Biochemist: The target is an ABM domain-containing protein from the Terrabacteria group.

Its sequence is: MVTVGFLIQFEAKPGKEADVEQELKKALAVVQKEPATIAWFAARMGHSKYVVFDVFPDEEGRQAHFNANAAALQAAGSELFVEGSLVLERVDILAAKLPE

The starting binder is: SLKMKILKGIVRKVVKKLVAEDLTEKQTRKLARKELGKERDRVSKKDLEDAESILMALHGKYEKEKAAGKKTKKELVDLLIDLGAKKLKFLIN

Backbone model:
Amino acid sequence: MVTVGFLIQFEAKPGKEADVEQELKKALAVVQKEPATIAWFAARMGHSKYVVFDVFPDEEGRQAHFNANAAALQAAGSELFVEGSLVLERVDILAAKLPE
Amino acid sequence: SLKMKILKGIVRKVVKKLVAEDLTEKQTRKLARKELGKERDRVSKKDLEDAESILMALHGKYEKEKAAGKKTKKELVDLLIDLGAKKLKFLIN
Repeated sequence: MVTVGFLIQFEAKPGKEADVEQELKKALAVVQKEPATIAWFAARMGHSKYVVFDVFPDEEGRQAHFNANAAALQAAGSELFVEGSLVLERVDILAAKLPE
Repeated sequence: SLKMKILKGIVRKVVKKLVAEDLTEKQTRKLARKELGKERDRVSKKDLEDAESILMALHGKYEKEKAAGKKTKKELVDLLIDLGAKKLKFLIN
């Protein structure tokens, strides 16, 4: 059962869209190894905007994901994101349908 | 900004005590919440939650560095304060 998540949004600097998408694909390999990250989605919204949405059983699992990934997000963002475009929101999961 | 100075001050205070007293994760969380709670009127709930997450990640980094055994307490404090300030700047507008 999932109860909490992150909503993350950002915009790639002009010309950095492919690099952002490559970093998101690399992040998947790390996330696949996280037992508390129950589902994780990285998506493109239009040309240069992106959303990551992920869900966890509880705050402990969400913190573990943050601990494992915040440095990589910072490094990627410093180089690739439009300054000030990063949104990170903590969400409560009101309803979910997950694969069996 | 005023909130950044407030949050950097809290990071410095918590990191110094974390390293000096070798705080557990539970103790670090309690101290972080105590110090951040004092600022509820001046810092948004979201920014306080981000700062708490940063402090708990710094505790994890402290434990990893302690296990490696390669740094003095002063070096650990300096490292963790620098990392905390950079994370605050990145996550908190």

Structural biologist: All the structures and binding outcomes here are computed predictions, and none comes from an assay.

Biochemist: The first trial is D50Q. Asp50, on the binder's third helix, forms a salt bridge with the target's Arg90. Does predicted binding get worse or better?

Structural biologist: Far worse than the start, most likely. No reliable bound arrangement emerges. Glutamine can form hydrogen bonds but has no charge, which suggests that the charge pairing matters.

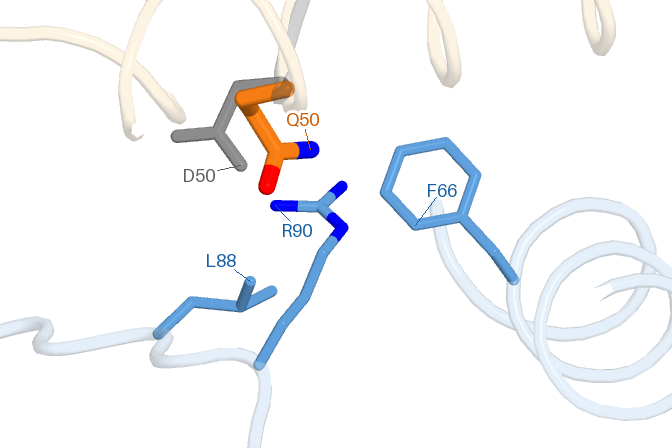
D50Q is laid onto the earlier pose, with the old side chain gray, the new one orange, and target residues Phe66, Leu88 and Arg90 blue. In every panel, a dashed line is a polar contact in that particular model; some don't hold up in repeat predictions, and the text doesn't count them.

Biochemist: The binder's Glu49 rests against that same arginine and shares a backbone hydrogen bond with it. Where does E49H fall: stronger binder, weaker binder or no change?

Structural biologist: A much weaker binder, by prediction, with no dependable placement on the target. Histidine is mostly neutral and probably a poor substitute for an acid beside the target's positive Arg90.

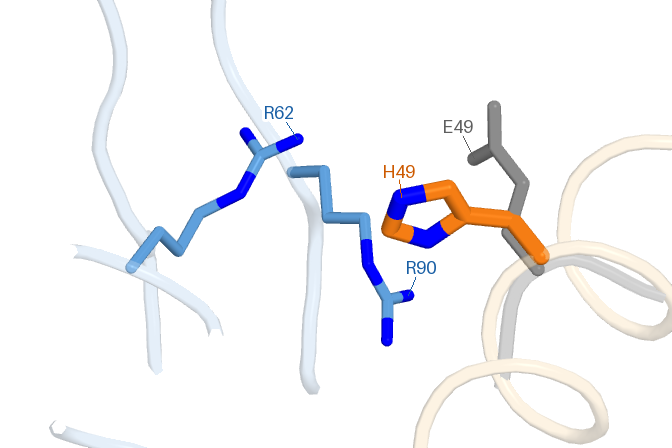
E49H is overlaid on the earlier pose, with target residues Arg62 and Arg90.

Biochemist: On the same helix, the binder's Lys46 hydrogen-bonds to the backbone of the target's Leu88 and lies against Glu89 beside it. Does K46D impair binding?

Structural biologist: Yes, predicted binding is severely impaired, and the new contacts are uncertain. Aspartate is short, cannot donate that hydrogen bond, and may be repelled by the target's Glu89.

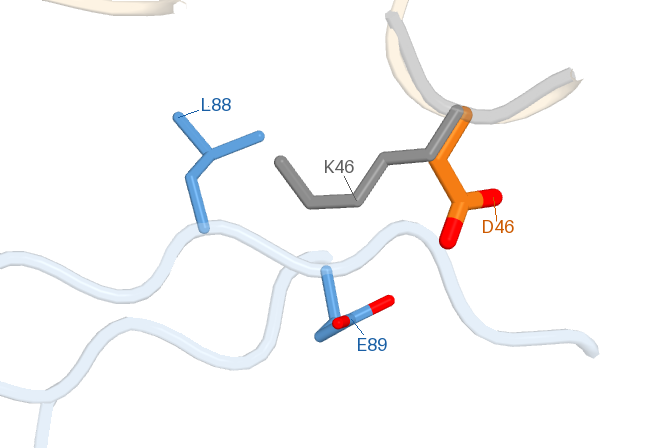
K46D is superimposed on the earlier pose, with target residues Leu88 and Glu89.

Biochemist: Leu91, on the binder's fourth helix, touches the target's Phe66. Does L91I make a better or a worse binder?

Structural biologist: A far worse one in the prediction, which settles on no clear complex. Isoleucine is just as hydrophobic, so shape is the likely cause: it branches closer to the backbone and may not reach the same surface.

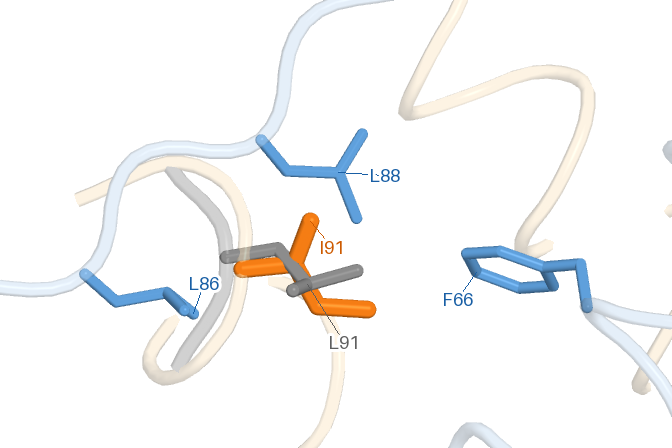
L91I is placed on the earlier pose, with target residues Phe66, Leu86 and Leu88.

Biochemist: E49Y puts an aromatic ring where the binder's glutamate meets the target's Arg90. Is binding expected to get worse or better?

Structural biologist: Much worse, most likely, with no trustworthy pose. Tyrosine can stack against arginine, but that apparently does not replace the negative charge here.

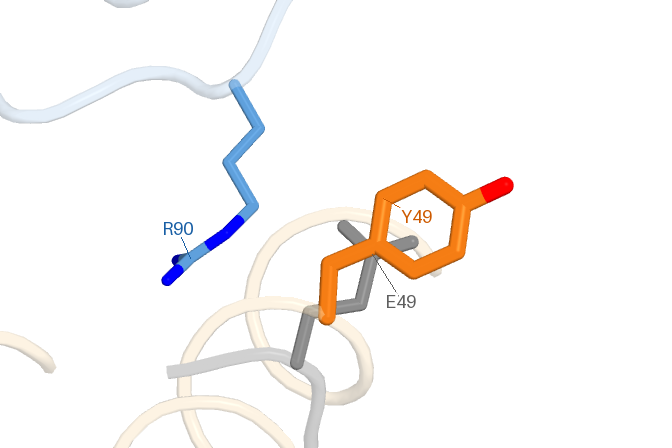
E49Y is shown with the target's Arg90.

Biochemist: D50S replaces the binder's aspartate, salt-bridged to the target's Arg90, with a small polar residue. Stronger, weaker or no change?

Structural biologist: Far weaker, as modelled, so the start remains the running best. The binder cannot be placed with confidence. Serine and glutamine differ in size but both remove the charge, which points to the lost salt bridge.

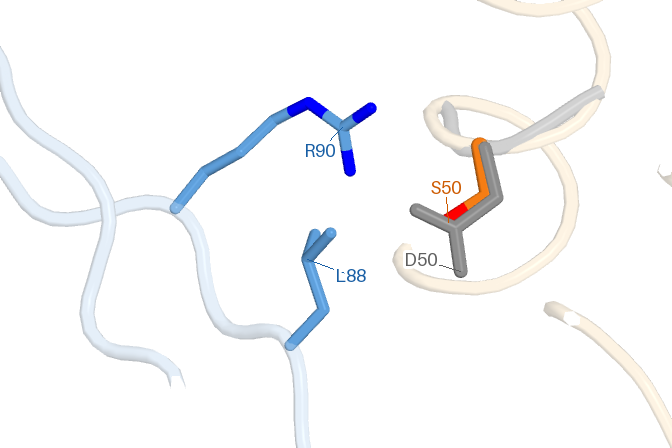
D50S is laid onto the earlier pose, with target residues Leu88 and Arg90.

Biochemist: Ser53, on the binder's third helix, hydrogen-bonds to the target's Gln63 and Arg90 and touches its Phe66. Does S53M impair binding?

Structural biologist: No, it greatly improves predicted binding and becomes the running best. Met53 nestles against the target's Phe6, Phe66 and Leu88, keeping a backbone hydrogen bond with Gln63. Its flexible, nonpolar side chain probably fills a hydrophobic patch that serine leaves open.

Elsewhere, the binder's Glu49 trades its earlier contacts with the target's Arg90 for a salt bridge, and the binder's Lys86 loses a backbone hydrogen bond with the target's Gln74.

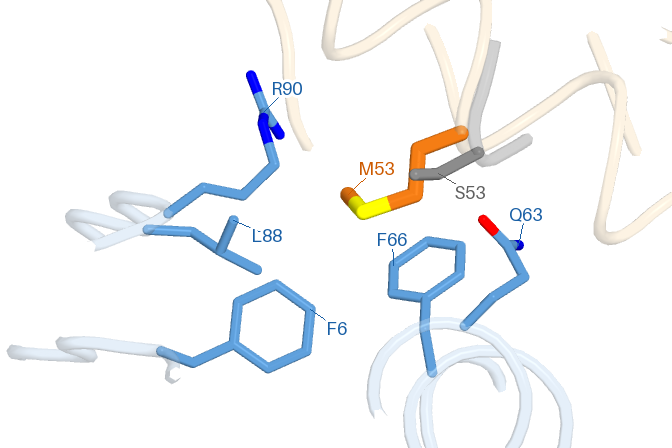
S53M is shown with target residues Phe6, Gln63, Phe66, Leu88 and Arg90.

Biochemist: With S53M carried forward, M53N swaps the methionine on that patch for asparagine. Is that a better or a worse binder?

Structural biologist: A much worse one, by prediction, with no convincing docked structure. A short, polar amide presumably cannot cover the target's two phenylalanines as methionine does.

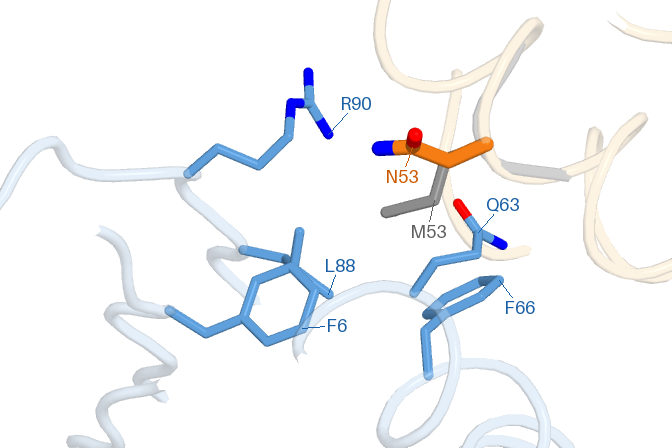
M53N is overlaid on the earlier pose, with target residues Phe6, Gln63, Phe66, Leu88 and Arg90.

Biochemist: In the running best, the binder's Lys46 touches the target's Glu89 and makes backbone-mediated hydrogen bonds with its Leu88 and Arg90. Does predicted binding get worse or better with K46R?

Structural biologist: Worse, most likely. Arg46 forms a salt bridge with the target's Glu89, and the binder's Lys86 regains its bond with the target's Gln74, but both hydrogen bonds to the strand disappear. Lysine's fit there seems to matter beyond its charge.

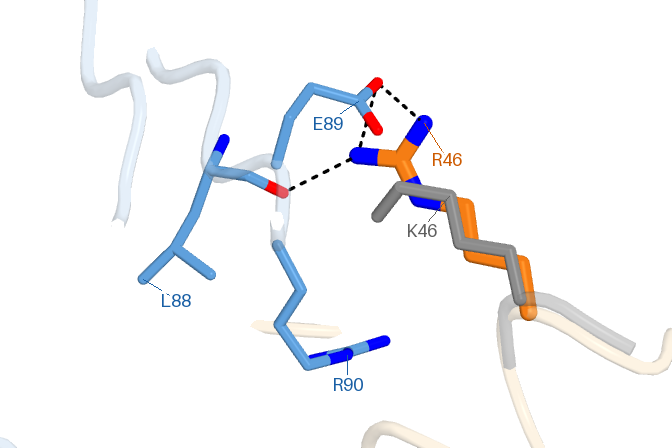
K46R is shown with target residues Leu88, Glu89 and Arg90.

Biochemist: M53Y again replaces the binder's methionine against the target's Phe6, Phe66 and Leu88. Would you class it as stronger, weaker or unchanged?

Structural biologist: Much weaker, as computed. Tyr53 contacts the target's Phe6, Gln63, Phe66 and Arg90 and hydrogen-bonds to its Glu59 and Arg62, but loses Leu88 and the backbone bond with Gln63. The contacts alone do not explain so large a drop; the rigid ring may fit less well than methionine.

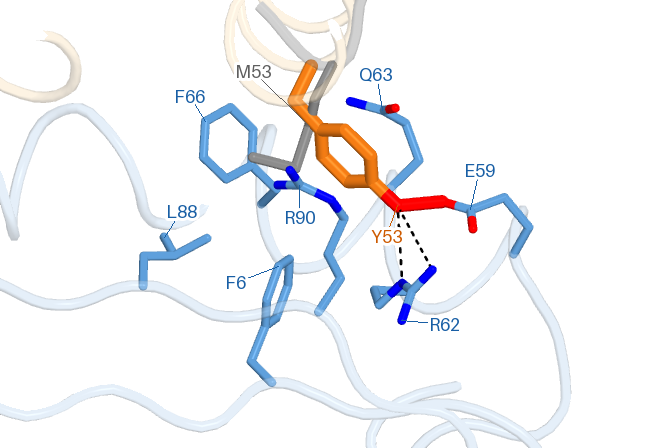
M53Y is shown with target residues Phe6, Glu59, Arg62, Gln63, Phe66, Leu88 and Arg90.

Biochemist: Further along the third helix, the binder's Met56 leans on the target's Gln63. Does M56S impair binding?

Structural biologist: Yes, modelled binding is impaired. Ser56 still touches that glutamine, but being smaller, it probably buries less of it.

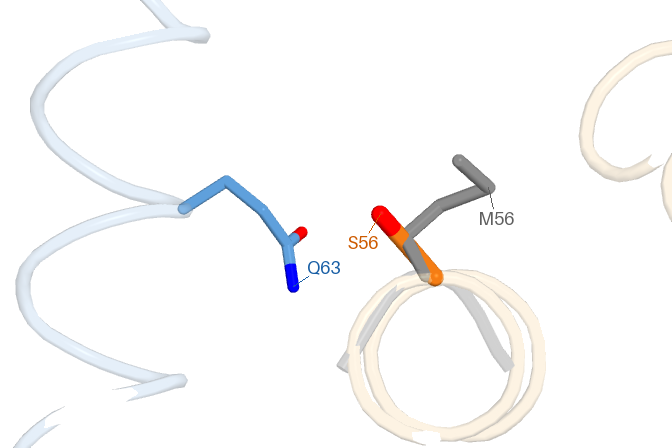
M56S is shown with the target's Gln63.

Biochemist: The binder's Glu49 now has a salt bridge with the target's Arg90. Does E49R give a better or a worse binder?

Structural biologist: A far worse one is predicted, and its position on the target is unresolved. The two arginines likely repel each other. As with histidine and tyrosine, the swap also takes an acidic partner away from Arg90.

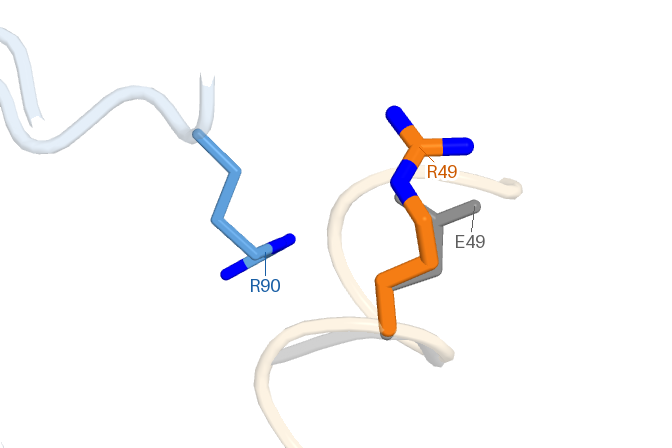
E49R is superimposed on the earlier pose, with the target's Arg90.

Biochemist: The binder's Phe90, on the fourth helix, sits against the target's Leu73, Gln74, Gly77 and Leu86. Is binding expected to get worse or better with F90Q?

Structural biologist: Far worse, most likely, with no well-defined complex. The ring seems to anchor this helix on a largely nonpolar surface that glutamine would cover poorly.

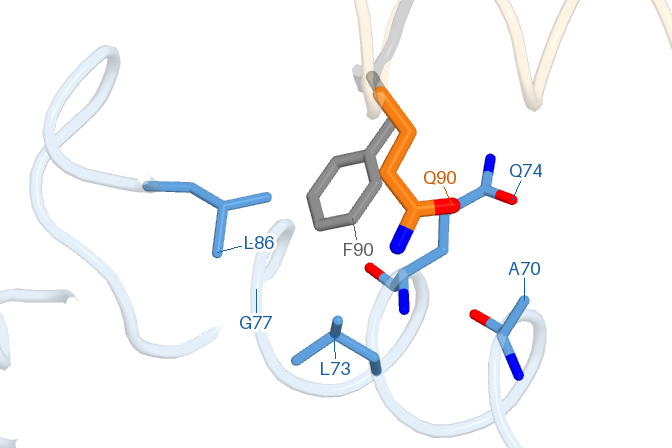
F90Q is placed on the earlier pose, with target residues Ala70, Leu73, Gln74, Gly77 and Leu86.

Biochemist: M53K puts another long, flexible side chain where the binder's methionine meets the target's Phe6, Phe66 and Leu88. Stronger, weaker or no change?

Structural biologist: Much weaker, by prediction, and no pose is reliable enough to give contacts. Length alone appears insufficient: lysine would bring a positive charge onto a hydrophobic patch, close to the target's Arg90.

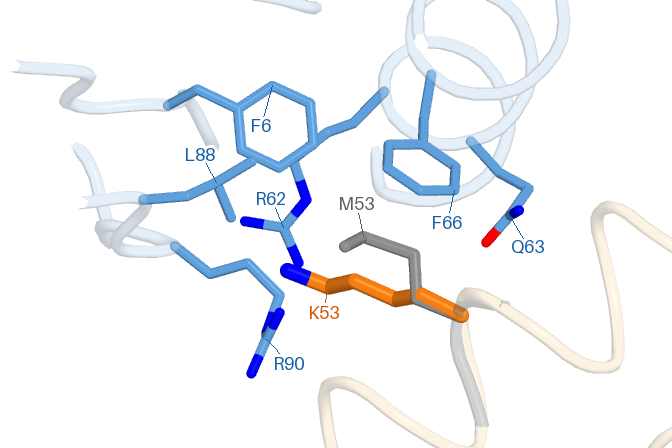
M53K is laid onto the earlier pose, with target residues Phe6, Arg62, Gln63, Phe66, Leu88 and Arg90.

Biochemist: L91F enlarges the binder's leucine that touches the target's Phe66. Does it impair binding?

Structural biologist: No, it improves predicted binding and joins S53M in the running best. Phe91 keeps the target's Phe66 and also reaches its Ala70, Leu73, Leu86 and Leu88, while the binder's Ile54 comes into contact with Phe66. The ring probably fills a hydrophobic hollow that neither leucine nor isoleucine can span.

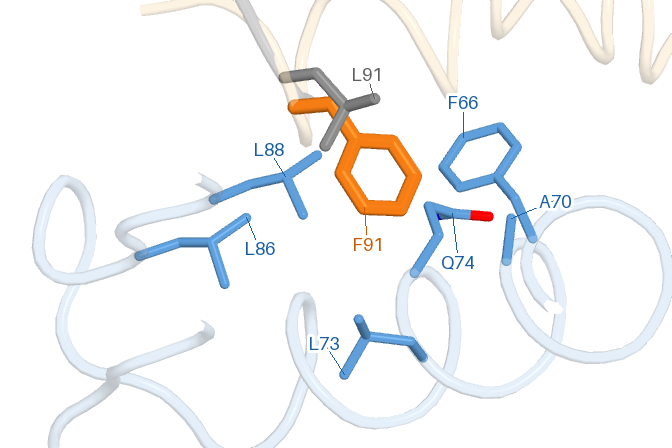
L91F is shown with target residues Phe66, Ala70, Leu73, Gln74, Leu86 and Leu88.

Biochemist: Lys87, on the binder's fourth helix, only grazes the target's Ala70 and Ala71. Does K87L make a better or a worse binder?

Structural biologist: A better one, as modelled, and the swap is kept. Leu87 settles against the target's Ala70 and Gln74. The binder's Lys86 also gains contact with Gln74, though its Lys46 no longer rests on the target's Glu89. Leucine likely suits this spot because the alanines offer a charge nothing to pair with.

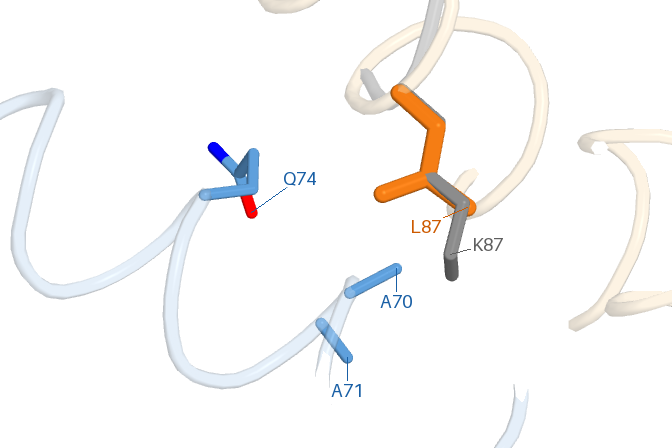
K87L is shown with target residues Ala70, Ala71 and Gln74.

Biochemist: Which design is best overall?

Structural biologist: The one carrying S53M/K87L/L91F. It is predicted to bind far better than the start, and its interface is modelled with confidence.

Its sequence is: SLKMKILKGIVRKVVKKLVAEDLTEKQTRKLARKELGKERDRVSKKDLEDAEMILMALHGKYEKEKAAGKKTKKELVDLLIDLGAKLLKFFIN

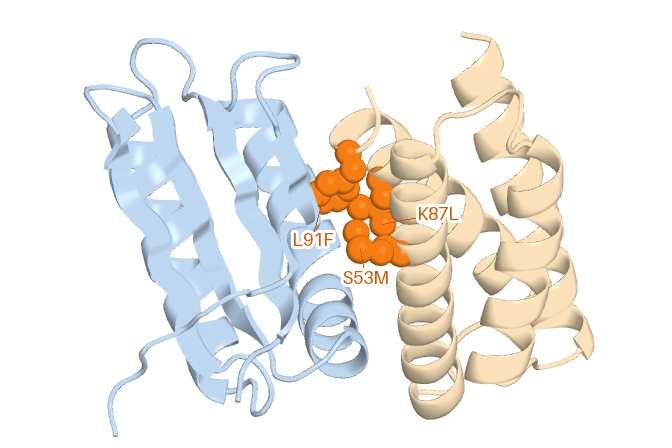
The whole final complex has the target in pale blue and the binder in pale orange, with the side chains changed by S53M/K87L/L91F as orange spheres.

Biochemist: So what does this target want from a binder?

Structural biologist: The predictions favor a hydrophobic face built from the binder's third and fourth helices, with well-matched charges alongside. Position 53 does best with flexible, nonpolar methionine against the target's Phe6 and Phe66. Phenylalanines at binder positions 90 and 91 cover the surface around the target's Leu73 and Leu86, and leucine at 87 extends that coverage over its Ala70 and Gln74. The binder's Met56 adds packing against the target's Gln63. The binder's Ile54, Ala57 and Lys86 also make contact, though no swap tests them.

Along the target's strand, the predictions favor acids at binder positions 49 and 50 to pair with its Arg90, and lysine at 46 to hydrogen-bond to the backbone of its Leu88.

In the binder, they argue against removing either acid, putting a small polar, charged or tyrosine side chain at 53, shrinking 56 to serine, or making 90 polar. Even conservative swaps such as K46R and L91I lower predicted binding, so each side chain appears to need the right shape as well as the right chemistry.